The target is a pyridoxamine 5'-phosphate oxidase family protein from Iamia, possibly a single domain of it. The site combines an acidic helix, a neighbouring strand and the loops around them. A 92-residue minibinder meets it mainly with its first helix and a sheet.

Target sequence: MDARDTTLDRLGLEVLSPQECWDLLAAAPVGRLAFVDGGAPMVLPVTHRVVGRRVVFRSPAGGKLSAAVVAAPVAFEVDEWDADGRTGWSVVARGVAESSPDDVAALEGLGLDPWLDEARRATWVQVRVDEVTGRRLGPAGA

Starting binder: SDAASWAILTLDFRVNVRRFSRFEFIRRLARLLSRGPDGEISPSVQRPAASRSGDGTAPIRVEFLVNAGSPEVLRFAAELERDLRRLARDYQ

Folding the sequences together gives this model.
Amino acid sequence: MDARDTTLDRLGLEVLSPQECWDLLAAAPVGRLAFVDGGAPMVLPVTHRVVGRRVVFRSPAGGKLSAAVVAAPVAFEVDEWDADGRTGWSVVARGVAESSPDDVAALEGLGLDPWLDEARRATWVQVRVDEVTGRRLGPAGA
Amino acid sequence: SDAASWAILTLDFRVNVRRFSRFEFIRRLARLLSRGPDGEISPSVQRPAASRSGDGTAPIRVEFLVNAGSPEVLRFAAELERDLRRLARDYQ
């Protein structure tokens, strides 16, 4: 890799390319949805999948998340720390969250159930992602 | 309107667990994917299994969620398989 291909932020962290961000987002087993509920920030861990340019997951029907995210701006974050304990990475996707994606039948056909026996009573939520950003974490030049 | 035609393409490899870096593998995979149709292929790279053979290798699974309704995507996916097998050899 040519050093001229590496972009650093103001803190000296390597900025990941959009494709790297998408691949890392898809590879992480659990993410964290950040949204506003009643004027307050909320963070909920979810098991997600990446489908096209969307992050999709299930939420309990009638739950606070489904009620709060009607075409609402949100962020979705994933991260992992490497086995060496000194480096890692993080990715944030920003976009608009909504329930009932157009392709629910196709999603159910793939068996994308997150983790609970109550998945049949859960609703699908999607985040239509407008922007992904990511960083390699850890000391420079380690 | 058409229902989305998503399909899963699954590829399995064995890797040397001491040489394998999931982050670097995904980074190199991203370079391959950047040459293909934008947004039509979503990869997932599983961690090496905790149980491993006595020779220090473990299987990894790479899954691609692909828009199978696109002939362009299907043609790229075939090329992707060959390139991915070559990439995986660097970790064996």
């Amino acid at each position: 890799m040519d050093a001229r291909d590496t972009t650093l932020d103001r803190l000296g962290l390597e900025v990941l390319s959009p494709q790297e961000c998408w691949d890392l987002l898809a590879a992480a087993p659990v993410g964290r949805l950040a949204f506003v509920d009643g004027g307050a920030p909320m963070v909920l861990p979810v098991t997600h999948r990446v489908v096209g340019r969307r992050v999709v997951f299930r939420s309990p029907a009638g739950g606070k998340l489904s009620a709060a995210v009607v075409a609402a701006p949100v962020a979705f974050e994933v991260d992992e720390w490497d086995a060496d304990g000194r480096t890692g990475w993080s990715v944030v996707a920003r976009g608009v969250a909504e329930s009932s994606p157009d392709d629910v039948a196709a999603l159910e056909g793939l068996g994308l159930d997150p983790w609970l026996d109550e998945a049949r009573r859960a609703t699908w939520v999607q985040v239509r992602v407008d922007e992904v950003t990511g960083r390699r974490l850890g000391p420079a030049g380690a | 309107s058409d229902a989305a035609s998503w399909a899963i393409l699954t590829l399995d490899f064995r890797v040397n667990v001491r040489r394998f870096s999931r982050f670097e593998f995904i980074r190199r995979l991203a370079r391959l994917l950047s040459r293909g149709p934008d947004g039509e292929i979503s990869p997932s790279v599983q961690r090496p299994a905790a149980s491993r053979s006595g020779d220090g290798t473990a299987p990894i699974r790479v899954e691609f969620l692909v828009n199978a309704g696109s002939p362009e995507v299907l043609r790229f996916a075939a090329e992707l398989e060959r390139d991915l097998r070559r990439l995986a050899r660097d970790y064996q």

Every structure and binding outcome here is computed, with no affinity measurement behind it. Substitutions are always in the binder, and the starting design is the first running best.

The first candidate carries P48L and A58Q, at strand positions with no lasting contact to the target. What the pair does to predicted binding is weaken it, and no reliable pose emerges. The contacts offer no explanation, though the binder's own fold may be disturbed.

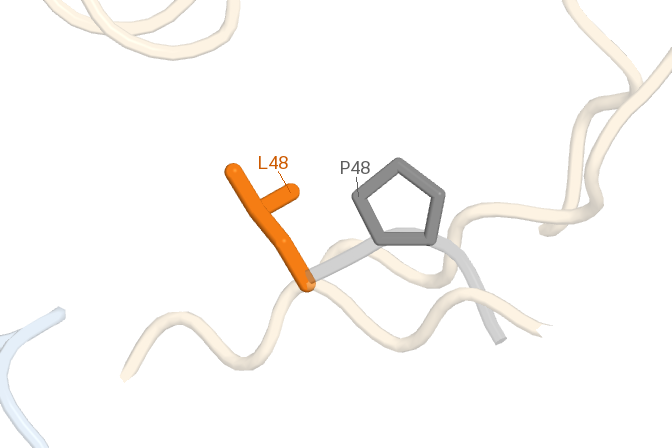
P48L on the earlier pose, with no target residue near enough to draw; close-ups show old side chains gray, new ones orange and target residues blue. Throughout, dashed lines are the polar contacts of just the one model drawn; the text follows the consensus of the predictions, so the two can differ.

Next come F23W, R27W and A30G in the first helix. Phe23 rests on the target's Leu24, Trp89 and Arg136, Arg27 pairs with its Glu14 and Glu20, and Ala30 sits against its Gln19, Glu20 and Asp23. This candidate is flagged as probably far looser than the running best, and cannot be placed with confidence. Added bulk, lost charge and a helix-destabilizing glycine could all contribute.

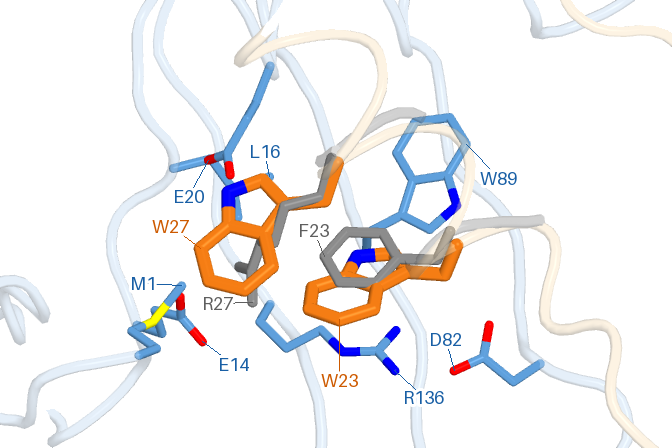
F23W and R27W on the earlier pose, with target residues including Glu14, Glu20, Trp89 and Arg136.

R27Q, S44A and R47P alter that same Arg27, a serine grazing the target's Ala26, and an arginine paired with its Glu80. Modelled binding is much weaker than that of the running best, with no dependable pose. Two positive charges leave an acidic surface, and proline may disrupt the strand as well.

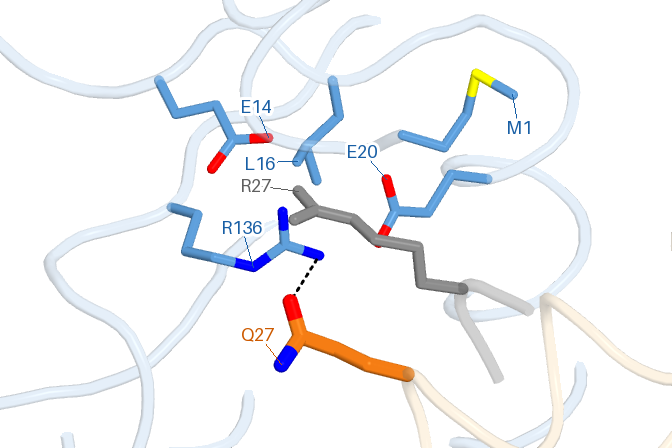
R27Q with the target's Glu14, Leu16, Glu20 and Arg136.

I26F and L65D change two aliphatic contacts: Ile26 lies on the target's Asp23, Leu24 and Ala27, and Leu65 on its Val51. Together they sharply weaken predicted binding and leave the pose uncertain. The ring may be too large for its space, or the carboxylate ill suited to a valine neighbour.

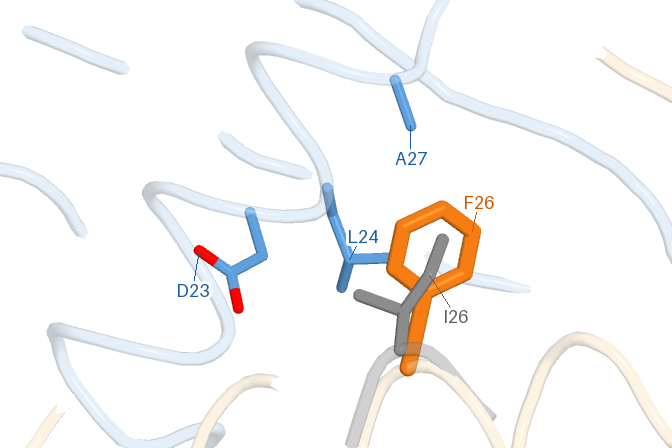
I26F on the earlier pose, with the target's Asp23, Leu24 and Ala27.

I26D revisits that isoleucine, alongside G39L at a loop glycine that brushes the target's Gly52 and Arg53. The prediction is a far looser complex, without a trustworthy pose. Aspartate would swap hydrophobic packing for a like charge beside the target's Asp23, although the loop may also need its glycine.

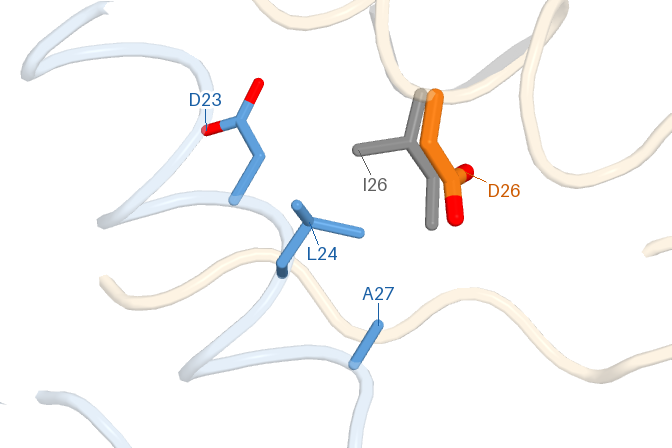
I26D on the earlier pose, with the target's Asp23, Leu24 and Ala27.

A30V and L65A enlarge the alanine facing the target's acidic helix and trim the leucine on its Val51. Computed binding falls well below that of the running best, and the binder has no settled placement. A branched side chain may crowd position 30, while alanine probably falls short of the valine.

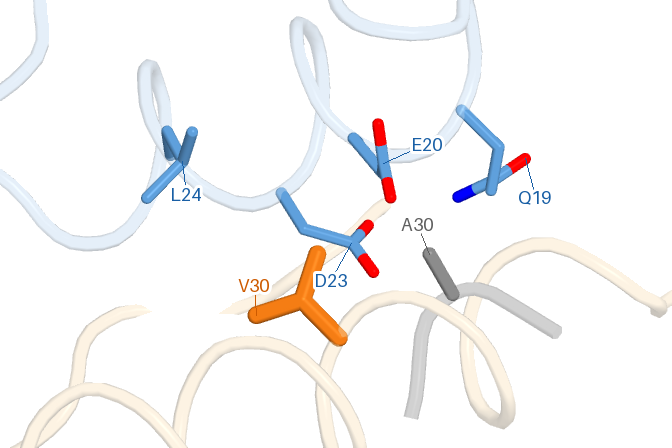
A30V on the earlier pose, with the target's Gln19, Glu20, Asp23 and Leu24.

L33R, S44Q and V45L replace three residues that only skim the target: Leu33 at Gln19 and Asp23, Ser44 at Ala26, and Val45 at Ala27. Their predicted effect is to strengthen binding, and this becomes the running best. Arg33 forms a salt bridge with the target's Asp23, Gln44 packs and hydrogen-bonds against its Arg49, and Leu45 stays marginal. Longer polar side chains seem to reach partners their predecessors could not use, though the credit cannot be divided.

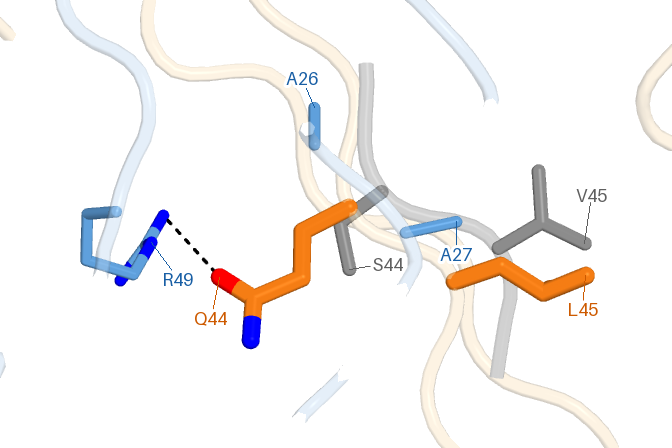
S44Q and V45L with the target's Ala26, Ala27 and Arg49.

R22K and A30S follow. Arg22 bonds to the target's Glu80 and the backbone of its Ala27, and Ala30 still faces Gln19, Glu20 and Asp23. The candidate is flagged as probably tighter than the running best, and both substitutions are kept. Lys22 preserves the arginine's bonds, while Ser30 adds a hydrogen bond to the target's Asp23. The binder's Gln44 also trades packing on Arg49 for a bond to the target's Val50 backbone. Serine plausibly suits position 30 by offering a donor with little extra bulk.

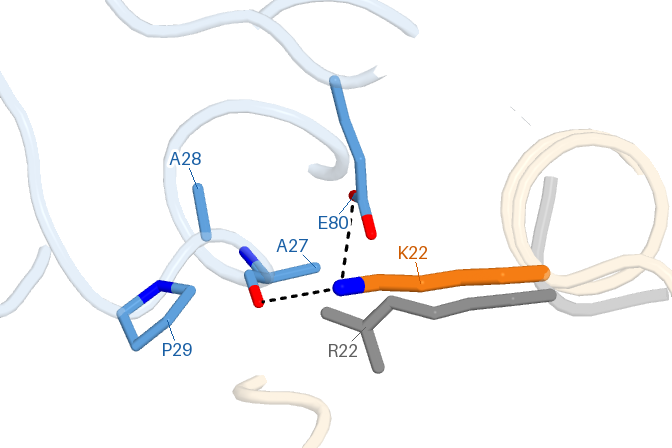
R22K with the target's Ala27, Ala28, Pro29 and Glu80.

R27P and D38A replace the arginine paired with the target's Glu14 and Glu20 and the aspartate paired with its Arg53. Binding is predicted to be weaker than that of the running best. All those salt bridges go and the binder shifts, bringing Pro27 onto the target's Trp89 and Phe23 toward its Glu80, Trp81 and Asp82. The lost charge pairs probably helped hold the orientation, and proline may also strain the helix.

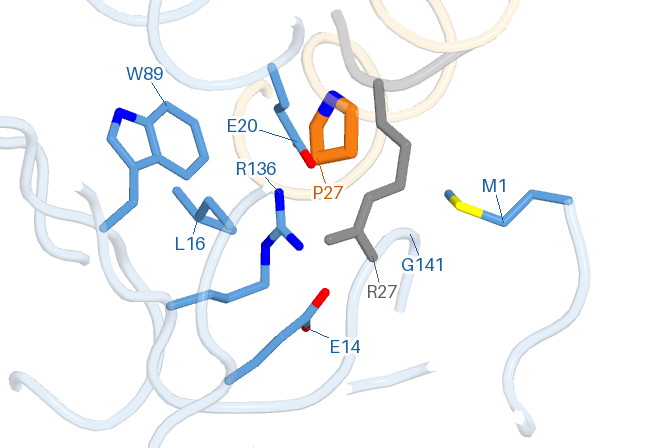
R27P with target residues including Glu14, Leu16, Glu20 and Trp89.

P43V and Q46F both lie in the second strand, where Pro43 leans on the target's Asp23 and Gln46 just reaches its Arg49. What they do to modelled binding is strengthen it, giving a new running best. Phe46 settles on the target's Ala27, which the binder's Ile26 and Leu45 give up, and Val43 makes only slight contact. The binder's Ser42 and Gln44 gain packing on the target's Val50 and Arg49, respectively. The ring may cover the alanine better, and valine may make a more regular strand.

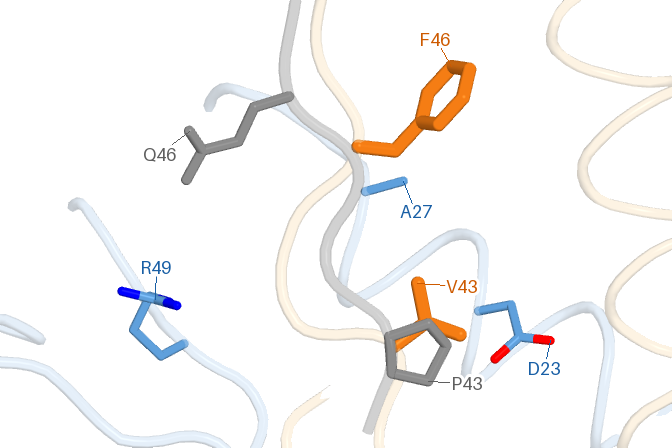
P43V and Q46F with the target's Asp23, Ala27 and Arg49.

V17P and I41V change a loop residue and a strand residue, neither in regular contact with the target. The computed verdict is probably looser than the running best. The new residues make no steady contact either, but the binder's Ser42 slips off the target's Val50, suggesting an indirect effect.

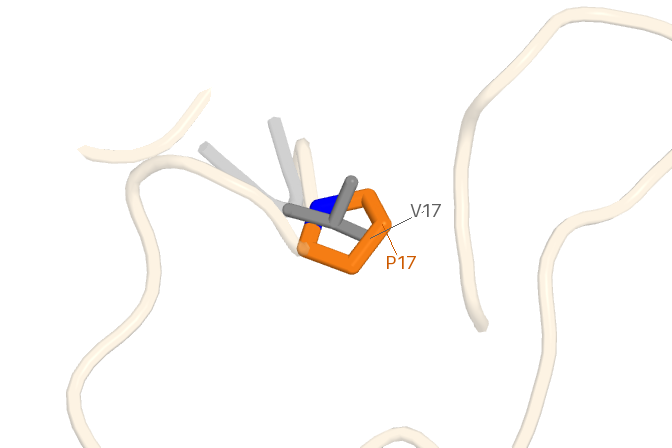
V17P, with no target residue near enough to draw.

I41V returns with F64L, another strand position without a persistent target contact. Predicted binding is on par with that of the running best, which stays in place. Both remain off the interface; the binder's Trp6 picks up the target's Gly52, while Gln44 loses its bond to Val50. Since I41V is tolerated here, V17P is the likelier cause of the previous loss.

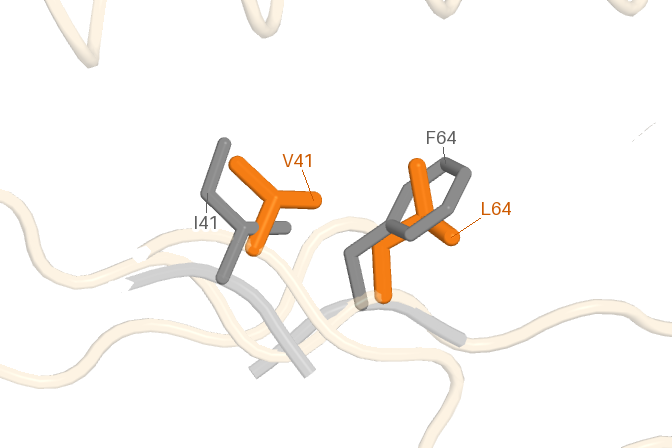
I41V and F64L, with no target residue within drawing range.

G54R and D55G change adjacent loop residues that do not normally meet the target. The pair is expected to weaken binding. Neither gains a contact, so the interface does not account for the result; moving the glycine may disfavor the loop's shape.

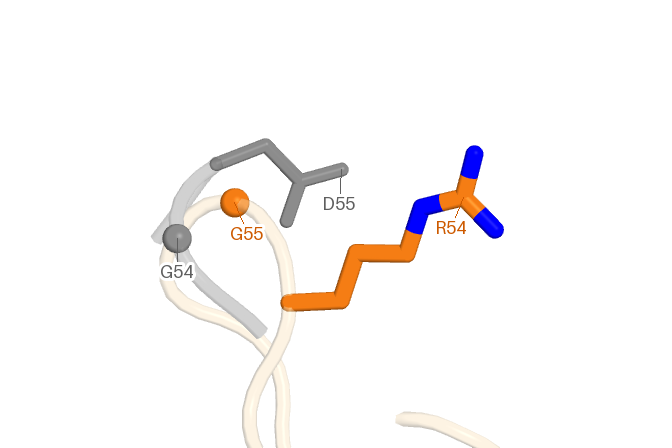
G54R and D55G, with no target residue close enough to show.

Q44F and L65M act on the strand side. Gln44 lies on the target's Arg49 and Val50, bonding to the latter's backbone, and Leu65 covers its Val51. This variant is flagged as probably looser than the running best. Phe44 keeps Arg49 but loses Val50, while Met65 keeps Val51 and reaches the target's Leu110. The ring's inability to replace the amide's hydrogen bond may matter, although the I41V and F64L candidate loses that bond without apparent cost.

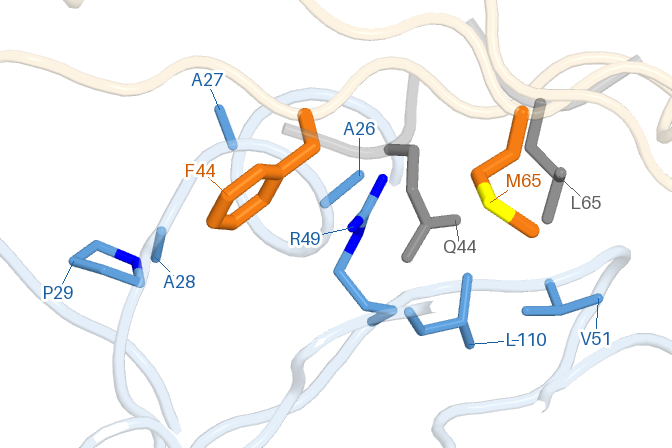
Q44F and L65M with target residues including Ala27, Arg49, Val51 and Leu110.

R33L and L65Q replace the arginine that lies on the target's Gln19 and pairs with its Asp23, and the leucine on its Val51. Modelled binding is far weaker than that of the running best, and no convincing pose is found. The starting design has a pose with Leu33, so reversion alone seems insufficient, and the polar Gln65 probably shares the blame.

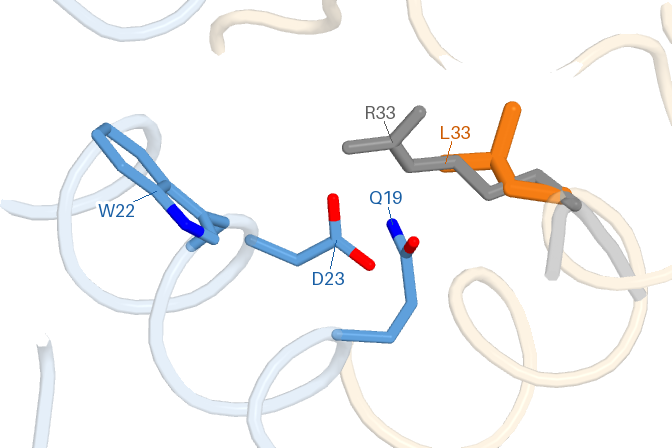
R33L with the target's Gln19, Trp22 and Asp23.

S53P, I60K and A78P fall in a loop, the third strand and the second helix, all without sustained target contact. They weaken predicted binding greatly. The new residues stay off the target, but the binder's Gln44 loses its Val50 bond and Arg27 comes near the like-charged Arg136 of the target. A helical proline and a lysine replacing a hydrophobic strand residue could well destabilize the fold.

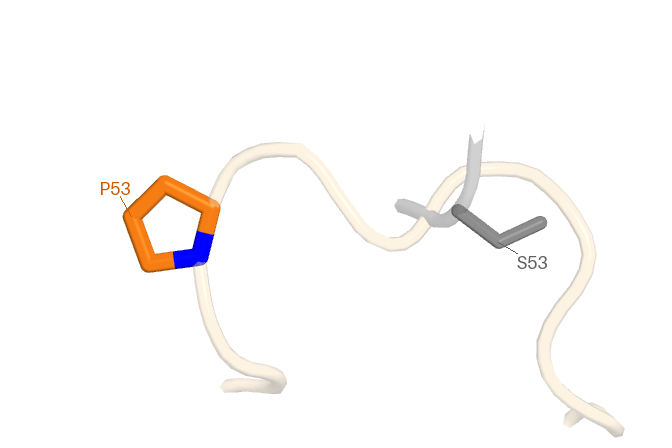
S53P with the old binder laid onto the new pose and no target residue near enough to draw.

The best design overall is the P43V and Q46F candidate, which also inherits L33R, S44Q, V45L, R22K and A30S. It is predicted to bind far better than the start, with a confidently modelled interface.

Final binder: SDAASWAILTLDFRVNVRRFSKFEFIRRLSRLRSRGPDGEISVQLFRPAASRSGDGTAPIRVEFLVNAGSPEVLRFAAELERDLRRLARDYQ

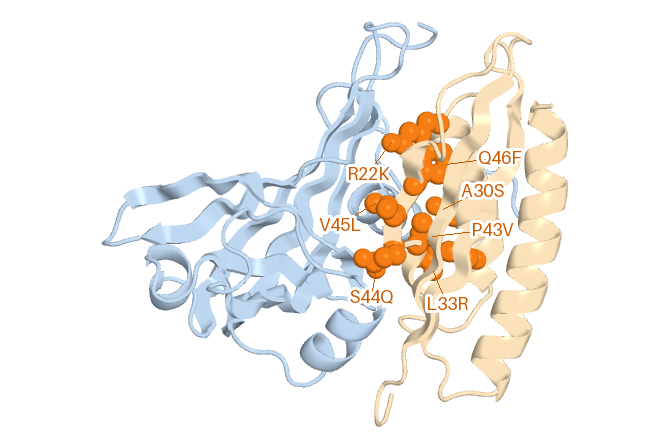
The final complex, with the target pale blue, the binder pale orange and side chains that differ from the start as orange spheres.

The predictions favor a binder helix that answers this target's acids: Lys22 for Glu80, Arg27 for Glu14 and Glu20, and Arg33 with a small donor, Ser30, for Asp23. Between these, the binder's Phe23 fits against the target's Leu16, Leu24, Trp89 and Arg136, and the aliphatic Ile26 against Asp23 and Leu24.

On the sheet, they favor an amide at binder position 44 for the target's Arg49 and Val50, an aromatic at 46 over Ala27, and hydrophobic cover of Val51 by the binder's Trp6 and Leu65. The binder's Asp38 and Glu63 pair with the target's Arg53 and Arg49.

They argue against removing the charge at binder position 27, placing a ring or an acid at 26, glycine or valine at 30, or a small or polar residue at 65, and introducing prolines even away from the interface. Because substitutions always come in groups, each of these preferences remains an inference.